# Mutations in a Nanobody Directed at a DUF1090 Protein

The target was a DUF1090 domain-containing protein from Gammaproteobacteria: MLATTVVQAAGAEKGCMLKQQQIQKEIDYAKNYGNSYKQKGLETALANVKEHCTEASLKQEINEKIAEKQQKVNERESELKEAQANGDAKKIAKKQKKLLSAQQELDEAKKELSTYF

The starting binder was a nanobody (VHH): QVQLVESGGGLVQAGGSLRLSCAASGLTVSNYAMAWFRRAPGKEREFVAAIRRYSGRTYYADSVKGRFTISRDHAKNTVSLQMNSLRPEDTAVYYCAAAFYAFAAGISRPSPYQYWGQGTRVTVSA

A model of the two together, with the target as the first chain:
Amino acid sequence: MLATTVVQAAGAEKGCMLKQQQIQKEIDYAKNYGNSYKQKGLETALANVKEHCTEASLKQEINEKIAEKQQKVNERESELKEAQANGDAKKIAKKQKKLLSAQQELDEAKKELSTYF
Amino acid sequence: QVQLVESGGGLVQAGGSLRLSCAASGLTVSNYAMAWFRRAPGKEREFVAAIRRYSGRTYYADSVKGRFTISRDHAKNTVSLQMNSLRPEDTAVYYCAAAFYAFAAGISRPSPYQYWGQGTRVTVSA
Repeated sequence: MLATTVVQAAGAEKGCMLKQQQIQKEIDYAKNYGNSYKQKGLETALANVKEHCTEASLKQEINEKIAEKQQKVNERESELKEAQANGDAKKIAKKQKKLLSAQQELDEAKKELSTYF
Repeated sequence: QVQLVESGGGLVQAGGSLRLSCAASGLTVSNYAMAWFRRAPGKEREFVAAIRRYSGRTYYADSVKGRFTISRDHAKNTVSLQMNSLRPEDTAVYYCAAAFYAFAAGISRPSPYQYWGQGTRVTVSA
């Protein structure tokens, strides 16, 4: 329970340990901003990760996020094709921006996988 | 600030239906595990249904399987509970809850849920 240095761990739970460190950083940021409501929510999240996280469950969660972000990209691509077929320049520009944003979210989710695994 | 507001409760006869809604602000519902819990008079809070973040996989208490359906609406940023074939034992205050890190192993327990609504009352008369 006392303050301990986080030692680089060898073993099966490296991703879950890194997730705990990331949540602790978010807690520290919430304290610095004086946002006690967000801080309390993050402390609950940290306790939940400590109790329930496994390498398999963390990897599954990130892969599910990637799949959801990929589905959003596919939807934005279809919306853009529809706008292009209608020739509405304002709708085309709007759908292009939404597609770009969805692609960025997908890329970030893929990078998250490599961060923990 | 995260806020969850339930609506749609009321009085209904056994065999009837109700649809509960949970409007979320300060979070995006697809980024959170969303759940419904209920508390009957004199009893502890019990799990009803949950929907996982991202994948949208659903989980139900055995007592409600086949009668209740949890869903979410990204455009409205809401989570709903369609309750069919209601029974008097479904009488309770129903609470919407949200968790960022609710893994499948803990999704049916209240401890992972960080944010809770005030509840909406459902009364099912015989």

Residues are numbered sequentially along each chain, without an antibody numbering scheme. The site was almost entirely helical, running from target Tyr37 and Gly41, through a patch around Asn48, Val49 and His52, to an acidic stretch containing Glu61, Glu64 and Glu68. The binder's third complementarity-determining loop (CDR3) covered the first two regions, and CDR2 faced the last.

All structures and binding effects described here are computed estimates that only experiments could confirm. Each mutant was compared with its parent, the best design up to that point.

## 1. Arginine 109 to asparagine

Changing arginine 109 to asparagine left predicted binding about the same, and the parent was retained. In CDR3, Arg109 had only grazed target His52, and Asn109 found no lasting partner. A backbone hydrogen bond from binder Val2 to target Tyr37 disappeared without evident cost.

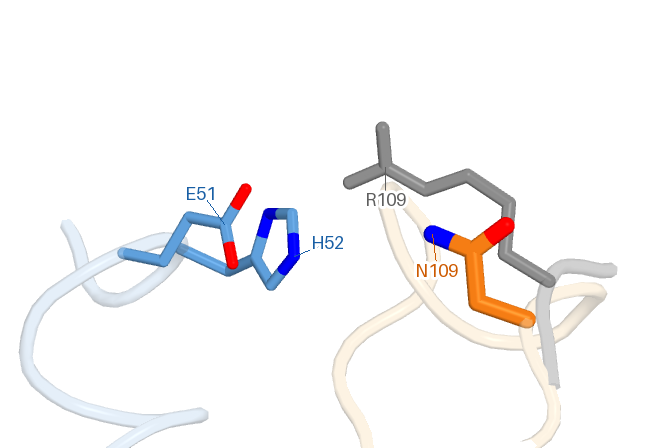
Arginine 109 (gray) to asparagine (orange), with target Glu51 and His52 in blue. Each close-up shows one of several predicted models, with close polar atoms joined by dashes; the text goes by what most predictions agree on, which may be fewer bonds.

## 2. Proline 112 to valine

The proline 112 to valine mutant was expected to be a stronger binder and became the parent. Both CDR3 residues rested against target Asn48, but valine added a backbone hydrogen bond to it. Binder Arg109 also gained a salt bridge to target Glu51 and contact with His52. Removing proline's ring frees the backbone, which may have let the loop settle more favorably.

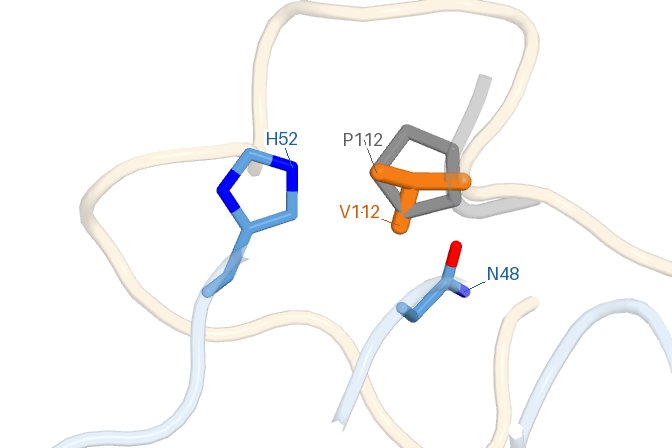
Proline 112 to valine, with target Asn48 and His52.

## 3. Phenylalanine 100 to tyrosine

Mutating phenylalanine 100 to tyrosine made no appreciable difference to expected binding, so phenylalanine stayed. Neither ring at this CDR3 position held a consistent target contact, which presumably left the added hydroxyl little to do.

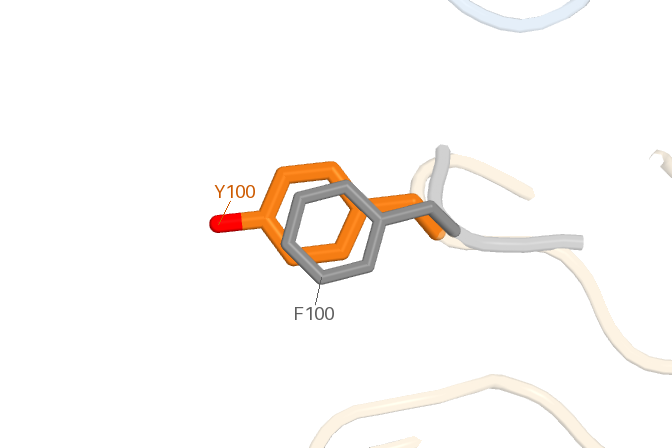
Phenylalanine 100 to tyrosine, with no target residue near enough to show.

## 4. Arginine 53 to glutamine

A weaker binder was expected from arginine 53 to glutamine, and the mutation was dropped. In CDR2, Arg53 had lain against target Glu61 and formed a salt bridge with it. The mutant could not be placed reliably on the target, so it remained unclear whether charge, loop shape or something else was responsible.

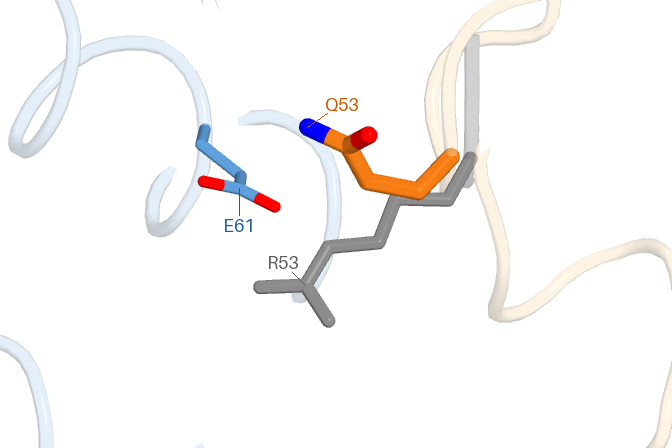
Arginine 53 to glutamine, overlaid on the parent's pose beside target Glu61.

## 5. Phenylalanine 103 to threonine

With phenylalanine 103 changed to threonine, the nanobody was expected to be a far weaker binder, and the parent stood. The CDR3 ring had covered target Val49, His52, Cys53 and Ser57. No dependable arrangement emerged for the mutant, but a small, polar side chain probably could not span that patch.

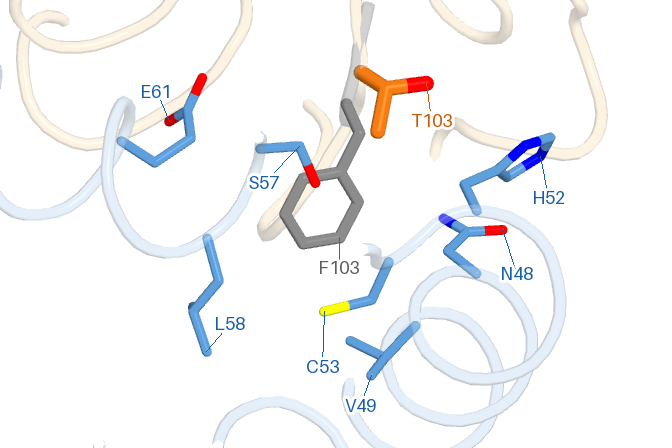
Phenylalanine 103 to threonine, with target residues including Val49, His52, Cys53 and Ser57.

## 6. Glycine 106 to aspartate

Glycine 106 to aspartate was expected to give a weaker binder and was set aside. This CDR3 glycine had sat at the edge of target His52. A carboxylate may have been poorly accommodated there, although the modelled complex was too uncertain to show how.

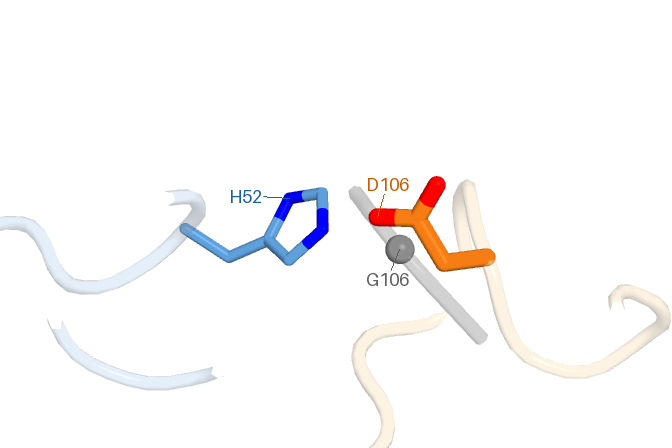
Glycine 106 to aspartate, beside target His52.

## 7. Tyrosine 115 to lysine

Changing tyrosine 115 to lysine weakened predicted binding, so tyrosine was kept. Its ring in CDR3 had packed against target Tyr37, which lysine scarcely reached. Binder Val2 lost its backbone hydrogen bond to Tyr37, while target Asn48 lost a hydrogen bond from binder Tyr101 and packing from Val112. The aromatic pairing may therefore have steadied a wider area.

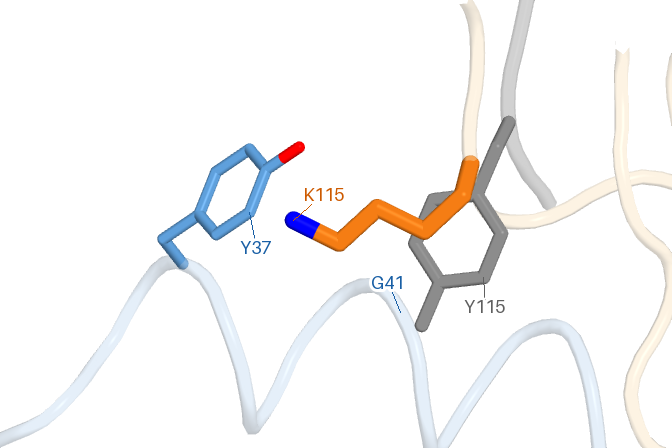
Tyrosine 115 to lysine, with target Tyr37 and Gly41.

## 8. Serine 55 to leucine and tyrosine 101 to leucine

Together, serine 55 to leucine and tyrosine 101 to leucine were expected to make a stronger binder, and both were carried forward. In CDR2, Ser55 had touched and hydrogen-bonded to target Glu64, whereas Leu55 lay across Glu64, Ala67 and Glu68. Even an acidic helix offers nonpolar surface, through alanine and the methylene groups of glutamate.

In CDR3, Tyr101 had contacted target Lys19, Ile23 and Val49, with hydrogen bonds to Lys19 and, through its backbone, Asn48. Leu101 met only target Glu61. This mutant alone could not separate the two effects.

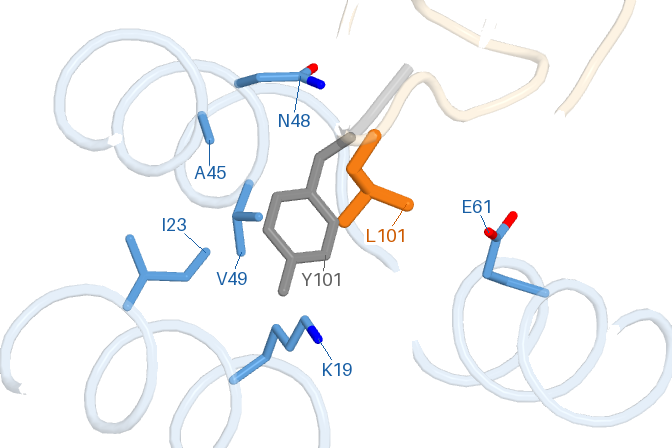
Tyrosine 101 to leucine, with target residues including Lys19, Ile23, Asn48, Val49 and Glu61.

## 9. Glycine 106 to serine

The glycine 106 to serine mutant was expected to bind about as well as its parent and was not adopted. Serine packed against target His52, which glycine had merely brushed, and binder Arg109 regained contact with that histidine. A small neutral residue seemed tolerable here, though the added contacts brought no predicted benefit.

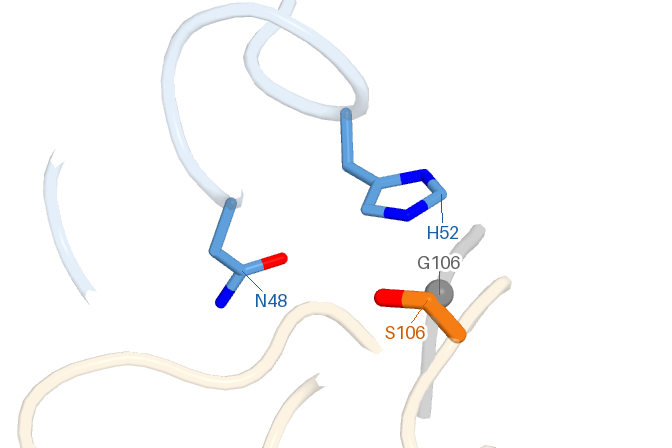
Glycine 106 to serine, with target Asn48 and His52.

## 10. Arginine 53 to proline

Arginine 53 to proline yielded a new parent, expected to be a stronger binder. The salt bridge to target Glu61 vanished, and proline only skimmed Glu61 and Glu64. Binder Leu101 shifted from target Glu61 to Lys19. These contacts did not explain the gain. Proline may have restrained CDR2 in a useful shape, as glutamine could not.

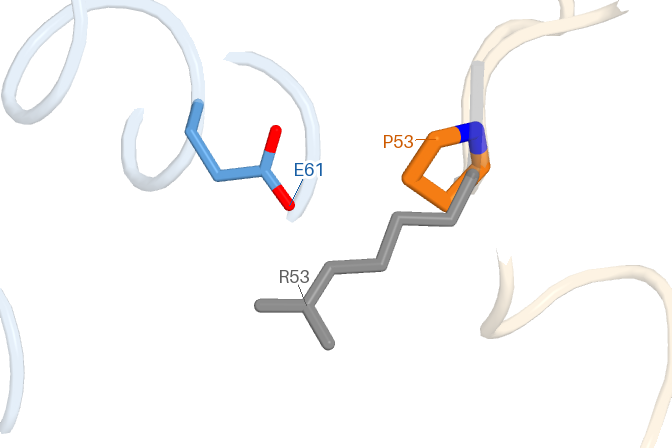
Arginine 53 to proline, beside target Glu61.

## 11. Phenylalanine 100 to glutamate

A stronger binder was expected from phenylalanine 100 to glutamate, and the mutation was retained. In this parent Phe100 had rested on target Ala45, whereas Glu100 lay near target Glu26, a normally unfavorable pairing of like charges. Binder Gln114 gained a hydrogen bond to the backbone of target Gly41, so the benefit may have been indirect.

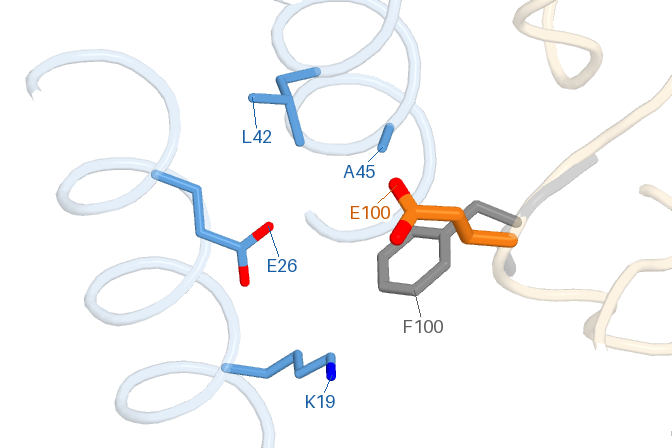
Phenylalanine 100 to glutamate, with target Lys19, Glu26, Leu42 and Ala45.

## 12. Phenylalanine 103 to aspartate

The phenylalanine 103 to aspartate mutant was expected to be a weaker binder and was discarded. Packing across target Asn48, Val49, His52, Cys53 and Ser57 shrank to a glancing contact with His52, suggesting that a short, charged group could not replace the ring. Other contacts rearranged, and binder Arg52 lost its salt bridge to target Glu61.

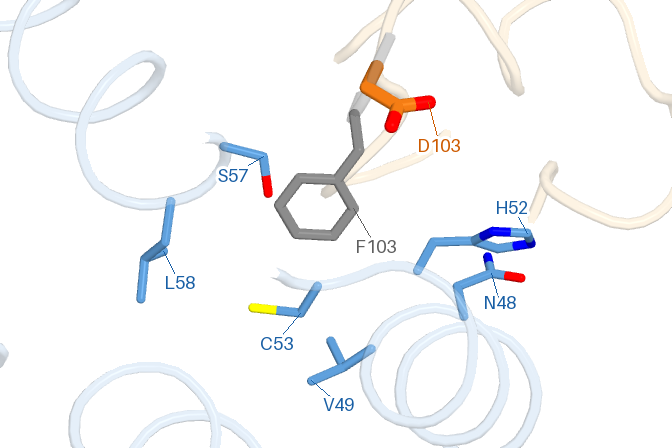
Phenylalanine 103 to aspartate, with target residues including Asn48, Val49, His52 and Cys53.

## 13. Arginine 109 to leucine

Predicted binding was essentially unchanged by arginine 109 to leucine, and arginine remained. By now Arg109 only grazed target Glu51 and His52, and leucine similarly grazed His52. As with asparagine, the result suggested a peripheral position.

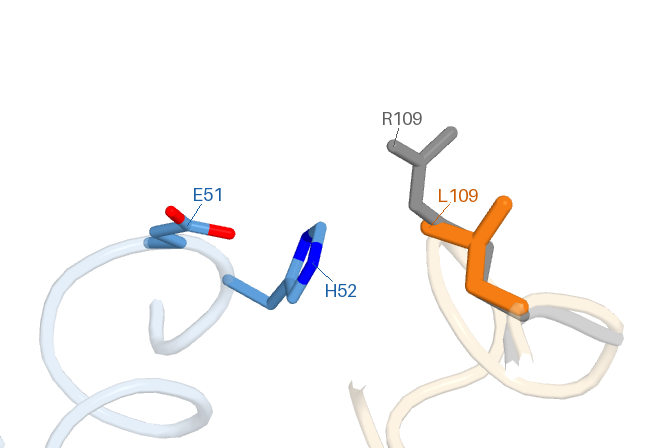
Arginine 109 to leucine, with target Glu51 and His52.

## 14. Proline 53 to tyrosine and phenylalanine 103 to tyrosine

Combining proline 53 to tyrosine with phenylalanine 103 to tyrosine was expected to produce a much weaker binder, and neither was kept. Tyr53 packed against target Glu61, which lost its salt bridge to binder Arg52. Tyr103 retained target Asn48, His52 and Cys53 but gave up Val49 and Ser57. A looser CDR2, an ill-fitting hydroxyl at position 103, or both could have been responsible.

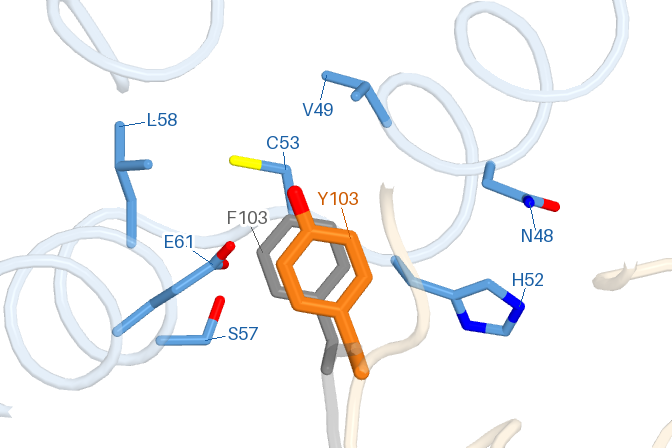
Phenylalanine 103 to tyrosine, with target residues including Val49, His52, Cys53 and Ser57.

## 15. Leucine 101 to tyrosine

Returning leucine 101 to tyrosine was expected to give a comparable binder, so leucine stayed. Both touched target Lys19 and made a backbone hydrogen bond to Asn48. Tyrosine exchanged target Glu61 for Ile23, Ala45 and Val49, while binder Arg52 lost its bridge to Glu61. This near tie suggested that Leu55 had driven the gain in mutant 8, although the background had since changed.

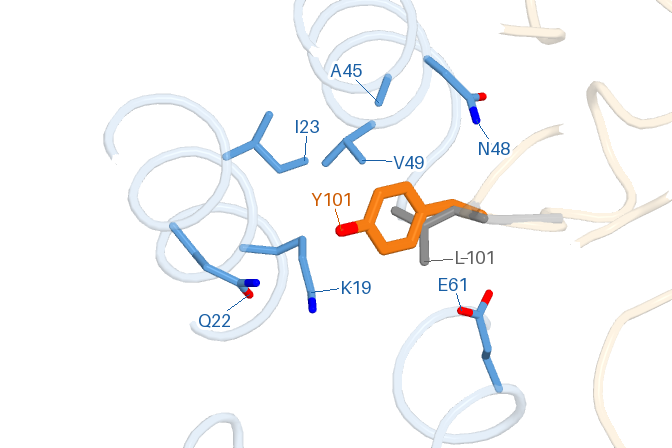
Leucine 101 to tyrosine, with target residues including Lys19, Ile23, Ala45, Val49 and Glu61.

## 16. Leucine 55 to glycine

Mutating leucine 55 to glycine lowered predicted affinity, and the parent was retained. Glycine made a backbone hydrogen bond to target Glu68 but surrendered the packing across Glu64, Ala67 and Glu68. Like serine, it apparently offered less through a hydrogen bond than leucine did by covering the helix.

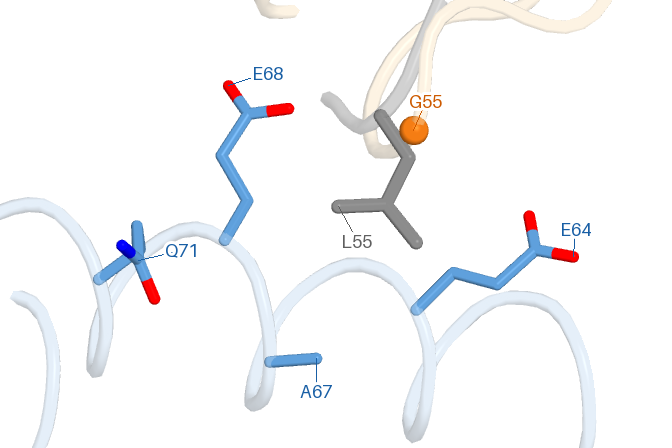
Leucine 55 to glycine, with target Glu64, Ala67, Glu68 and Gln71.

## 17. Glutamine 114 to leucine

A far weaker binder was expected from glutamine 114 to leucine, so glutamine was kept. In CDR3, leucine still touched target Gly41 and Thr44, but lost Ala45 and the hydrogen bond to the Gly41 backbone. The salt bridge from binder Arg52 to target Glu61 also disappeared. Glutamine's amide probably provided an anchor that a hydrocarbon of similar size could not.

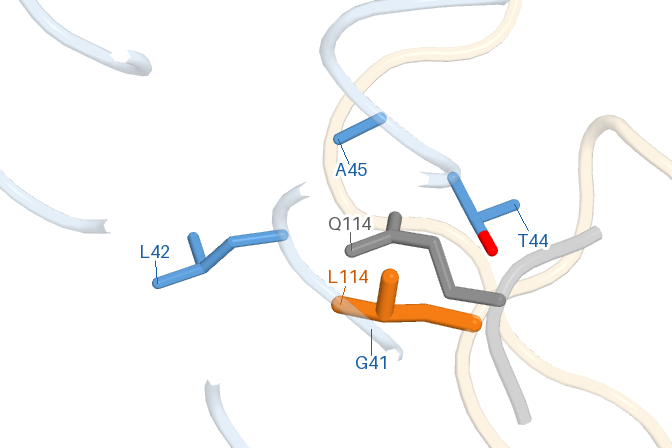
Glutamine 114 to leucine, with target Gly41, Leu42, Thr44 and Ala45.

## The design and the target's preferences

The best design overall was mutant 11: QVQLVESGGGLVQAGGSLRLSCAASGLTVSNYAMAWFRRAPGKEREFVAAIRPYLGRTYYADSVKGRFTISRDHAKNTVSLQMNSLRPEDTAVYYCAAAELAFAAGISRPSVYQYWGQGTRVTVSA

It differed from the start by Pro53, Leu55, Glu100, Leu101 and Val112. It was expected to be a far stronger binder, although its interface was modelled with only moderate confidence.

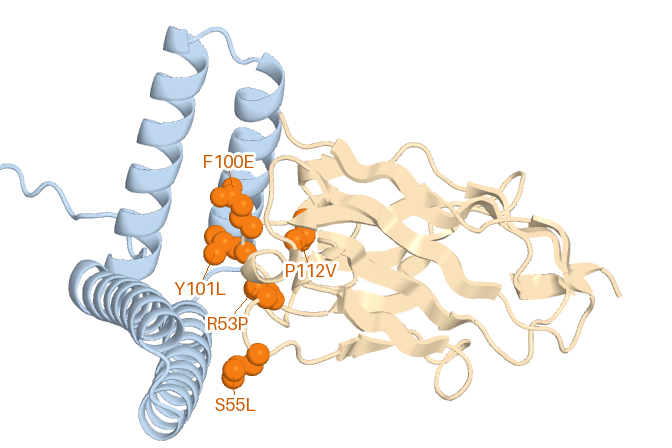
The whole complex, with the target pale blue, the binder pale orange and side chains differing from the start as orange spheres.

In CDR3, the predictions favored phenylalanine at 103 on the target patch around Val49 and His52, glutamine at 114 bonded to the backbone of target Gly41, and tyrosine at 115 against target Tyr37. In CDR2, they favored nonpolar leucine at 55 on the acidic helix, where binder Arg52 and Tyr54, neither of them varied, supplied salt bridges and packing respectively.

Binder Pro53, Glu100 and Val112 were also preferred, possibly through effects on loop shape. Position 101 accepted leucine or tyrosine, and 109 tolerated both replacements tried. The predictions argued against small polar or charged residues at 103, leucine at 114, lysine at 115, glycine at 55, aspartate at 106, glutamine at 53, and paired tyrosines at 53 and 103.